A binder for this site had to cover exposed tryptophan, proline and leucine side chains while accommodating the arginines and glutamates around them. The chemical problem was to bury nonpolar surface without stranding polar groups away from water. The target was the small subunit of assimilatory nitrite reductase [NAD(P)H] from Planctomycetia, possibly a single domain of it, and the starting design was a 92-residue helical minibinder.

Target sequence: MGEWRYLCRVDEVPEGRGRTVDAAGARLAVVRDGEIVAVFFDRCPHAGGSLGSGWIEEGELLCPLHRWRFRLRDGRCTTMPGSSANLVESRVEGGEVWGRIGEG

Starting design: NKNRRRLKELLKGLRELKRKLAKGPESIDFDEAREVFEELAEVYEKFGYEGVDKDGDFELFKKYIEKGKKKNAMNMLDAYADAIAELIAKNQ

Structure prediction before any mutation:
């Protein structure tokens, strides 16, 4: 099981966008669409684009390189079924975003 | 240097599109927008991001404008502007 680590505050993540956060030796994307907050490992599975550098359209995160789309709820790719972004277990408490990172 | 100047001009183009969009969608010249997104794709290919779809970004931006999705269009422009600004910082 990984350990819970503080990543950033919710208000540090632009609405409908994301930001990159380094934690526990990993580069992560923290993204926000209204009340939905999701955390991914930053590297897009297609060609290694930065997911934290993308933008959101109705609950889907678009990678900026080829606009592959990933659902915020479960990380599944809707552009190429069978592919997924690497979702990190996360929670929001008191305006803080936490992620479960490390040995699992 | 030549790469840094190219990146600065591209960033200026992205920010100008954002500024015009803030005034209203009728301020957007789609020929100008196409040129900005084509240059963005060429820059991405130069920095090793192969297979970039030059027409796909412009087509999505145009669709956002035509469908009144100003927030999506703004977020797209901001995402790319931030990426180019970071490349400029790395090419010091």
């Amino acid at each position: 099981m990984g350990e819970w680590r503080y990543l950033c505050r919710v208000d540090e993540v632009p609405e409908g966008r994301g930001r990159t956060v380094d934690a526990a030796g990993a580069r992560l994307a923290v993204v926000r669409d209204g009340e939905i907050v999701a955390v991914f490992f930053d590297r897009c599975p297609h060609a290694g684009g930065s997911l934290g550098s993308g933008w959101i359209e109705e609950g889907e995160l678009l990678c900026p390189l080829h606009r592959w789309r990933f659902r915020l709820r479960d990380g599944r790719c809707t552009t190429m079924p069978g592919s997924s972004a690497n979702l990190v277990e996360s929670r929001v408490e008191g305006g803080e975003v936490w992620g479960r990172i490390g040995e699992g | 240097n030549k790469n840094r100047r190219r990146l600065k001009e591209l960033l200026k183009g992205l920010r100008e599109l954002k500024r015009k969009l803030a005034k209203g969608p009728e301020s957007i010249d789609f020929d100008e927008a196409r040129e900005v997104f084509e240059e963005l794709a060429e820059v991405y290919e130069k920095f090793g991001y192969e297979g970039v779809d030059k027409d796909g970004d412009f087509e999505l931006f145009k669709k956002y404008i035509e469908k009144g999705k100003k927030k999506n269009a703004m977020n797209m422009l901001d995402a790319y502007a931030d990426a180019i600004a970071e490349l400029i910082a790395k090419n010091q």

All structures and binding outcomes described here were predicted computationally, not measured. Each variant was made from, and compared with, the best design up to that point, called the parent. Substitutions always refer to the binder.

## Variant 1: M76Y

M76, in binder helix 4, packed against target W55. Computationally, the binder carrying M76Y bound far less favorably than the parent, and it was dropped. No reliable pose emerged. A rigid aromatic ring probably could not fit where the flexible methionine had lain against the tryptophan.

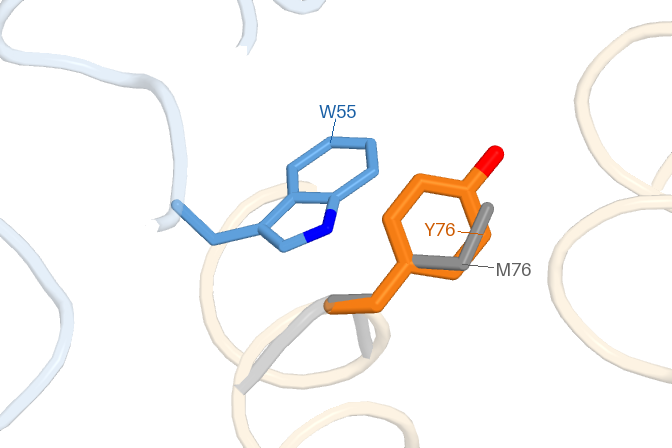
M76Y beside target W55, with the old side chain in gray, the new one in orange and the target in blue. The close-ups each come from a single predicted structure, whose polar contacts are dashed; only those that persist from model to model count as bonds in the text.

## Variant 2: D57N+D78E

D57, in helix 3, packed against target R67 and formed a salt bridge with it, while D78, in helix 4, rested on target R17. In models of the complex, the D57N+D78E variant bound more favorably and became the parent. N57 kept the packing and exchanged the salt bridge for a hydrogen bond, E78 still lay on R17, and binder D53 gained packing against R67. A neutral amide may have sufficed because D53 already paired with that arginine, but neither substitution was tested alone.

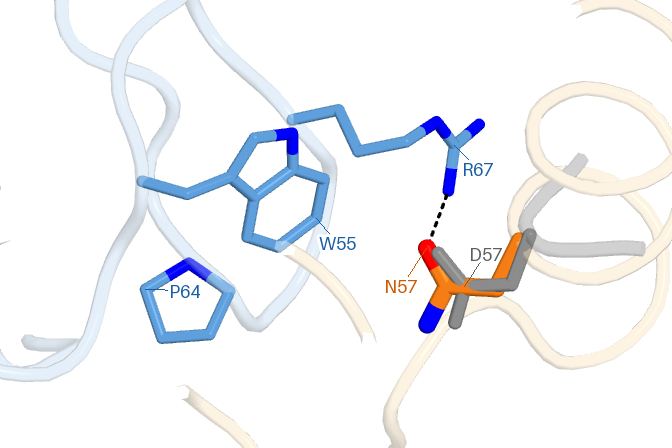
D57N with target W55, P64 and R67.

## Variant 3: D53S+N72R

Binder loop residue D53 packed and formed a salt bridge with target R67, and its backbone hydrogen-bonded to that of target L65. N72, in helix 4, only grazed target W55, I56 and E57. The D53S+N72R variant showed reduced predicted binding and was not kept. S53 had no stable contact, whereas R72 packed and formed salt bridges with target E57 and E58. These new charge pairs evidently did not offset the cost of the combined change.

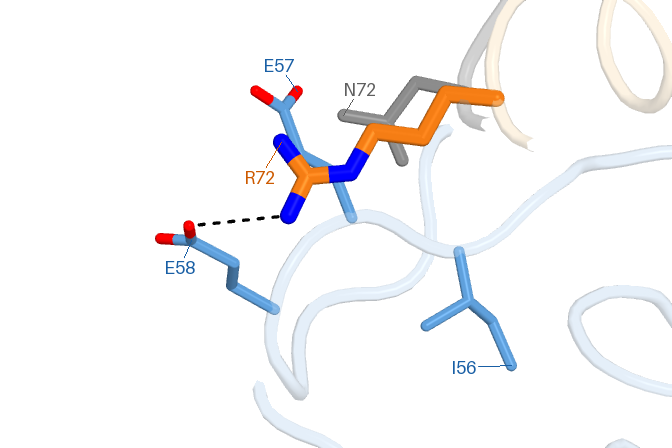
N72R with target I56, E57 and E58.

## Variant 4: Y44K+E78I+D82G

Y44, in helix 2, packed against target L65. On helix 4, E78 lay against target R17 and D82 formed a salt bridge with it. Predicted affinity for Y44K+E78I+D82G was diminished, so the parent stood. I78 still packed on R17, but K44 and G82 made no lasting contact. Lost cover for L65, the missing salt bridge and glycine's poor helix propensity were all plausible causes.

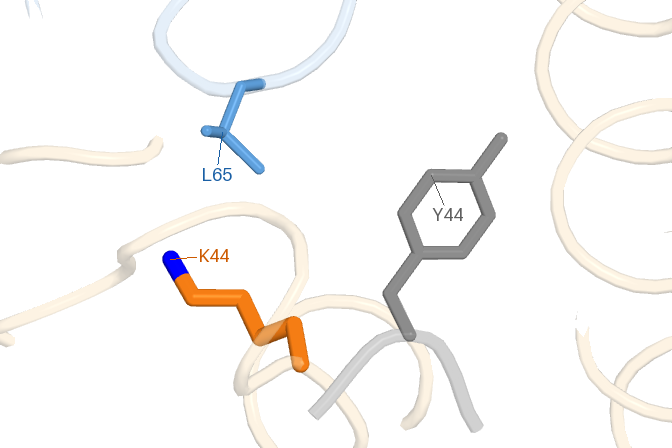
Y44K with target L65.

## Variant 5: D53S

This substitution removed only the aspartate that paired with target R67 and shared a backbone hydrogen bond with target L65. D53S gave essentially no change in predicted binding and was not adopted. S53 merely brushed R67, so the aspartate's contacts appeared dispensable in this parent. By inference, the loss in variant 3 came from N72R, alone or in combination with D53S, despite the salt bridges it made.

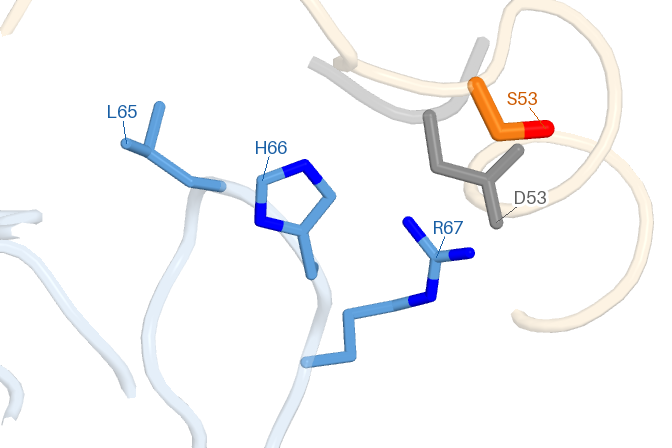
D53S with target L65, H66 and R67.

## Variant 6: N75Y+A79D+Y80F

In helix 4, N75 packed against target G16 and R17, and A79 lightly touched target R17, S53, G54 and W55. Y80 packed against target W55 and P64 and hydrogen-bonded to the P64 backbone. With N75Y+A79D+Y80F, the binder's modelled grip loosened sharply, and the variant was discarded. It could not be placed on the target with confidence. Burying a carboxylate at position 79 or crowding position 75 could have been responsible, but this variant did not separate the effects.

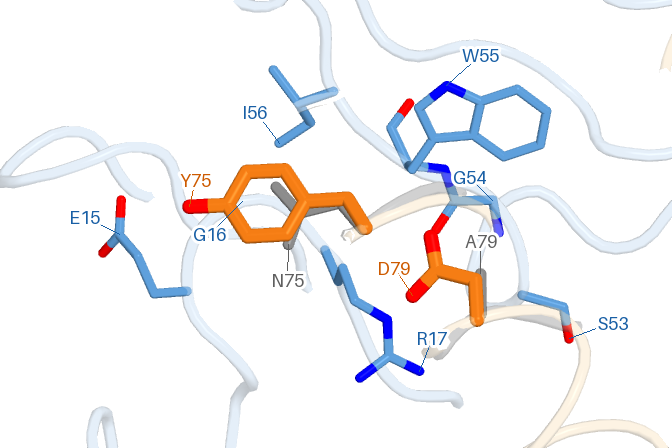
A79D and N75Y with the surrounding target residues, including G16, R17, G54 and W55.

## Variant 7: G51F+K71W+N72D

The backbone of binder loop residue G51 hydrogen-bonded to target H66. In helix 4, K71 formed a salt bridge with target E15, and N72 lay loosely by target W55, I56 and E57. Computationally, G51F+K71W+N72D bound far less favorably, leaving the parent in place. No dependable pose was obtained. Phenylalanine may have distorted the glycine loop, tryptophan could not keep the salt bridge, and aspartate would have brought negative charge near E57.

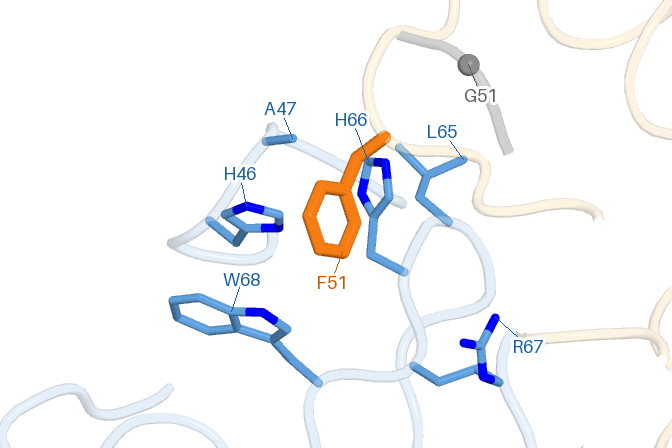
G51F with nearby target residues, including L65, H66 and R67.

## Variant 8: Y80F

Y80F alone removed the hydroxyl from the helix 4 ring that packed against target W55 and P64 and hydrogen-bonded to the P64 backbone. In the modelled complex, this variant bound more favorably and became the parent. F80 kept the packing without the hydrogen bond. This nonpolar patch probably suited a plain ring better than one whose hydroxyl had to shed water. The result also pointed to N75Y, A79D or both as the trouble in variant 6.

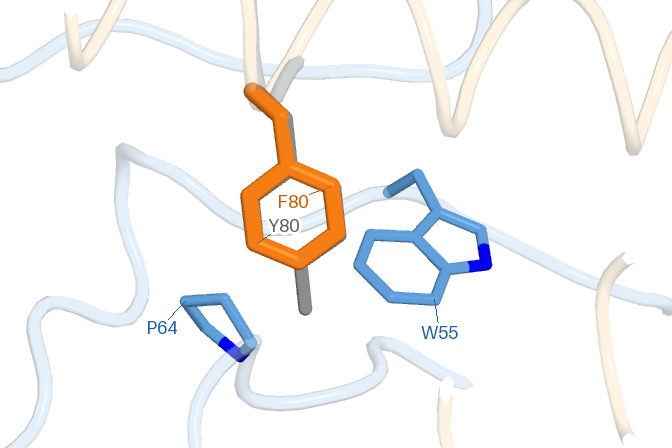
Y80F with target W55 and P64.

## Variant 9: V52Q+K70E+N72T

Binder loop residue V52 made only glancing contact with target L65 and H66. In helix 4, K70 had no stable partner and N72 skimmed target I56 and E57. The V52Q+K70E+N72T variant showed improved predicted binding and was carried forward as the parent.

Q52 packed against L65 and hydrogen-bonded to its backbone, T72 packed against E57, and E70 made no steady contact. Binder Y64 gained packing on target W55 and binder K69 a salt bridge with E57, while D53 lost its backbone bond to L65 and its packing on R67. Glutamine's reach and threonine's compact shape may both have improved the fit, although no substitution was isolated.

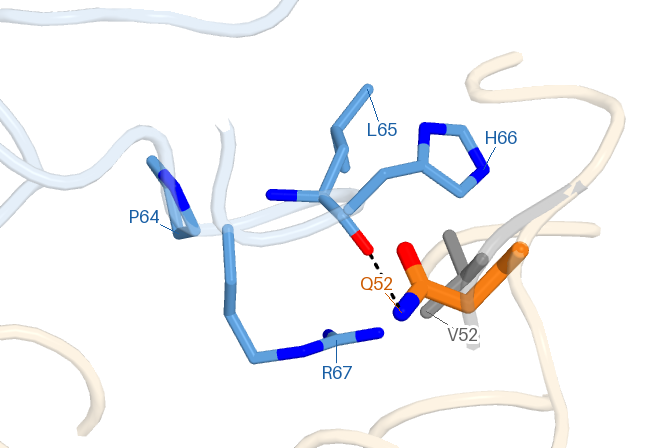
V52Q with target P64, L65, H66 and R67.

## Variant 10: K63R+A83F

K63, in helix 3, had no consistent target contact, and A83, in helix 4, just reached target S53. Predicted affinity for K63R+A83F fell far below that of the parent, which was retained. R63 found no partner, F83 still only brushed S53, and binder Y64 lost its packing on target W55. The added bulk may have shifted the binder, but these modest contact changes did not explain so large a loss.

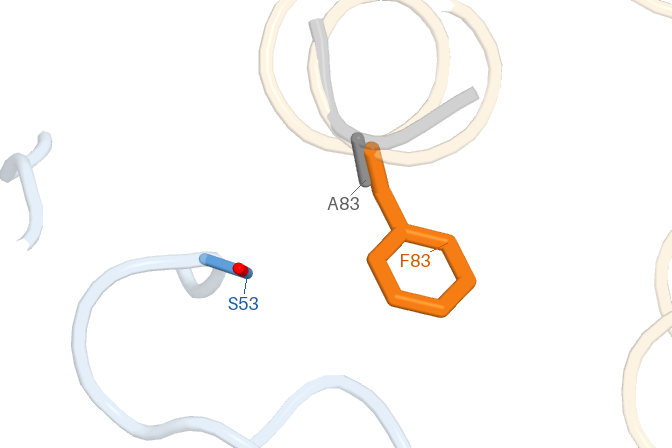
A83F with target S53.

## Variant 11: A79L

A79, in helix 4, sat in light contact with target R17, S53, G54 and W55. A79L gave a far weaker predicted binder and was rejected. No credible pose was found. The alanine's slight contacts probably reflected a close approach to the target with no room to spare. A size limit would also fit the result with aspartate in variant 6.

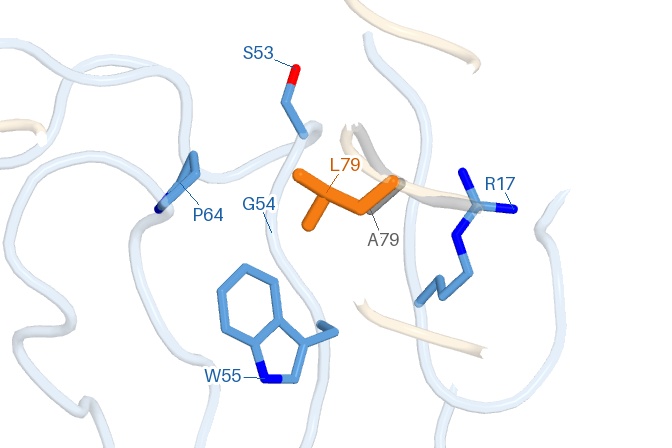
A79L with target R17, S53, G54, W55 and P64.

## Variant 12: K2R+A83F+E86Y

Neither K2, in helix 1, nor E86, in helix 4, had a stable target contact, and A83 grazed target S53. The K2R+A83F+E86Y substitutions greatly loosened the predicted grip and were not kept. R2 made no lasting contact, F83 and Y86 only skimmed target S53 and R27, respectively, and binder Y64 again lost its packing on target W55. The shared A83F substitution suggested a common cause with variant 10.

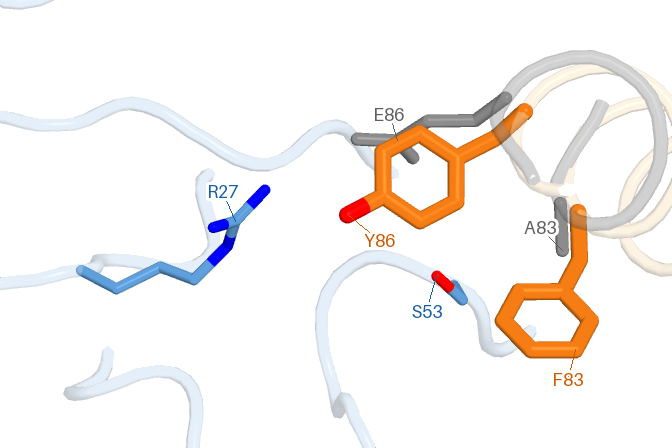
E86Y and A83F with target R27 and S53.

## Variant 13: A83F+E86Y

The same helix 4 pair, A83 near target S53 and the unengaged E86, was replaced without changing K2. Computationally, A83F+E86Y bound far less favorably than the parent and was set aside. Yet F83 packed against target S50 and S53, and Y86 packed against target R27 and hydrogen-bonded to it. The contacts therefore did not account for the loss, which clearly did not require K2R.

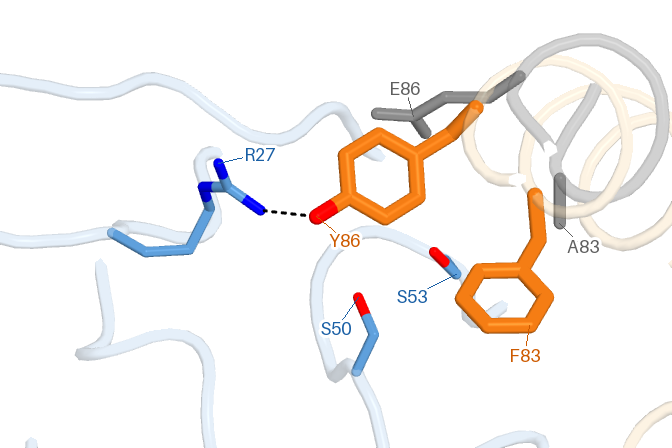
A83F and E86Y with target R27, S50 and S53.

## Variant 14: K69L

K69, in the binder loop before helix 4, formed salt bridges with target E57 and E58. In the modelled complex, the K69L variant bound less favorably, and the lysine was kept. L69 had no steady contact. Binder E50 gained a backbone hydrogen bond to target H66, but Q52 lost packing on target L65, N57 a hydrogen bond to the target P64 backbone, and Y64 packing on target W55. The lysine's charge pairing probably helped seat the wider interface.

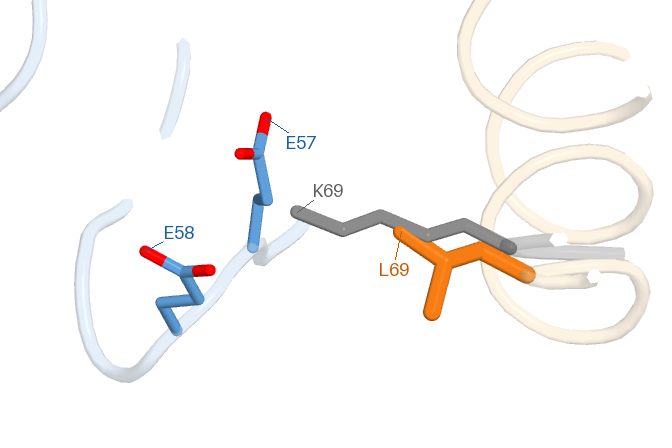
K69L with target E57 and E58.

## Variant 15: A81I+A83F+E86Y

In helix 4, A81 and E86 had no stable target contacts, and A83 lightly touched target S53. The A81I+A83F+E86Y variant showed greatly reduced predicted binding and did not replace the parent. I81 remained unengaged, F83 packed against S53, and Y86 brushed target R27. Every variant containing A83F had fared far worse, suggesting that position 83 tolerated bulk poorly, though A83F was never tested alone.

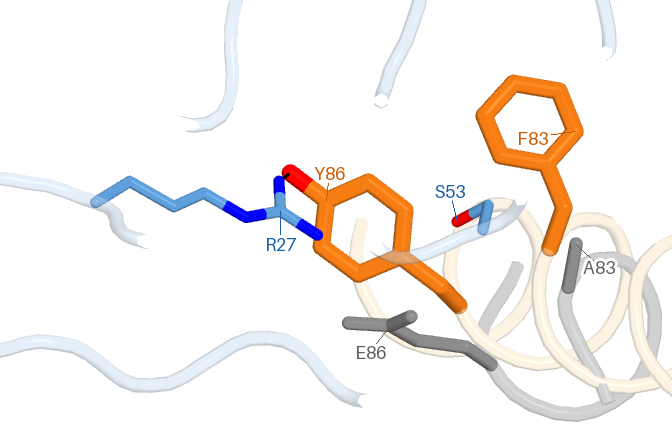
A83F and E86Y with target R27 and S53.

## Variant 16: Y49R+G56A+D82E

Binder loop residue Y49 packed against target L65, G56 in helix 3 grazed target R67, and D82 in helix 4 formed a salt bridge with target R17. Predicted affinity for Y49R+G56A+D82E was diminished, and the parent was retained. Each new residue kept its predecessor's contact. However, binder D53 lost its salt bridge with R67, N57 its bond to the target P64 backbone, and Y64 its packing on target W55. Small shifts in seating may have been responsible, but could not be assigned to one substitution.

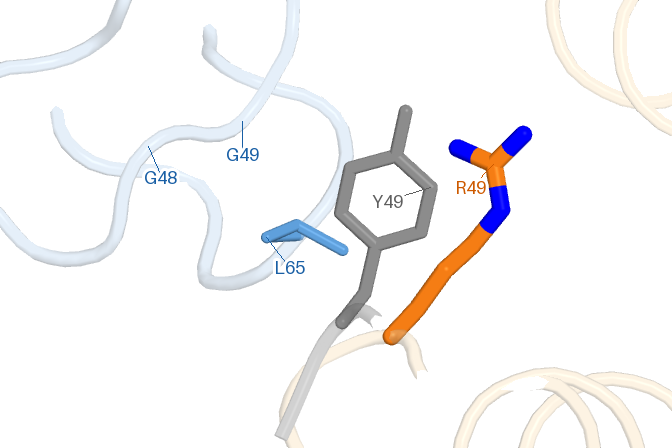
Y49R with target G48, G49 and L65.

## Final design and site requirements

The best design overall was variant 9, which carried V52Q+D57N+K70E+N72T+D78E+Y80F. It was predicted to bind far better than the starting design, with a confidently modelled interface.

Final design: NKNRRRLKELLKGLRELKRKLAKGPESIDFDEAREVFEELAEVYEKFGYEGQDKDGNFELFKKYIEKGKEKTAMNMLEAFADAIAELIAKNQ

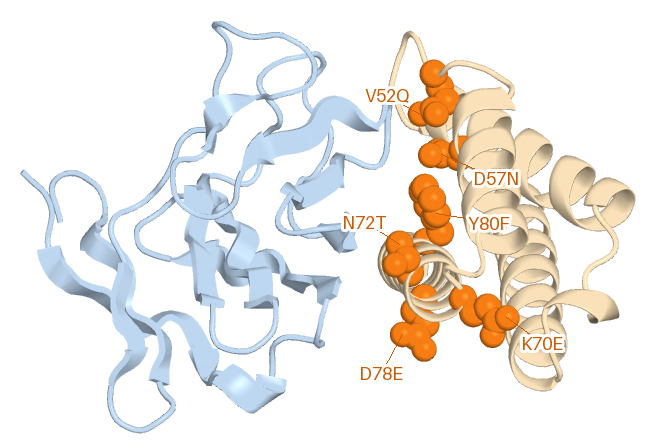
The final complex, with the target in pale blue, the binder in pale orange and side chains that differ from the start as orange spheres.

The predictions favored closely fitted cover for the target's nonpolar patch. Binder M76, F80 and Y64 covered target W55, with F80 also on P64, while binder Y44, Y49 and Q52 covered target L65. Single substitutions supported methionine over tyrosine at position 76, phenylalanine over tyrosine at 80, and alanine over leucine at 79.

Around that patch, the predictions favored a positive side chain at binder position 69, facing target E57 and E58. Less direct evidence supported a compact neutral residue at 72, glutamine at 52 to reach the target L65 backbone, asparagine at 57 against target R67, and acidic residues at 78 and 82 beside target R17. Binder G51 supplied a backbone hydrogen bond to target H66, whereas the salt bridge from binder D53 appeared optional when tested.

The predictions argued chiefly against added bulk on the target-facing side of helix 4, at positions 76 and 79 and probably 83, and against removing the charge at 69. Extra salt bridges or hydrogen bonds did not by themselves signal better predicted binding.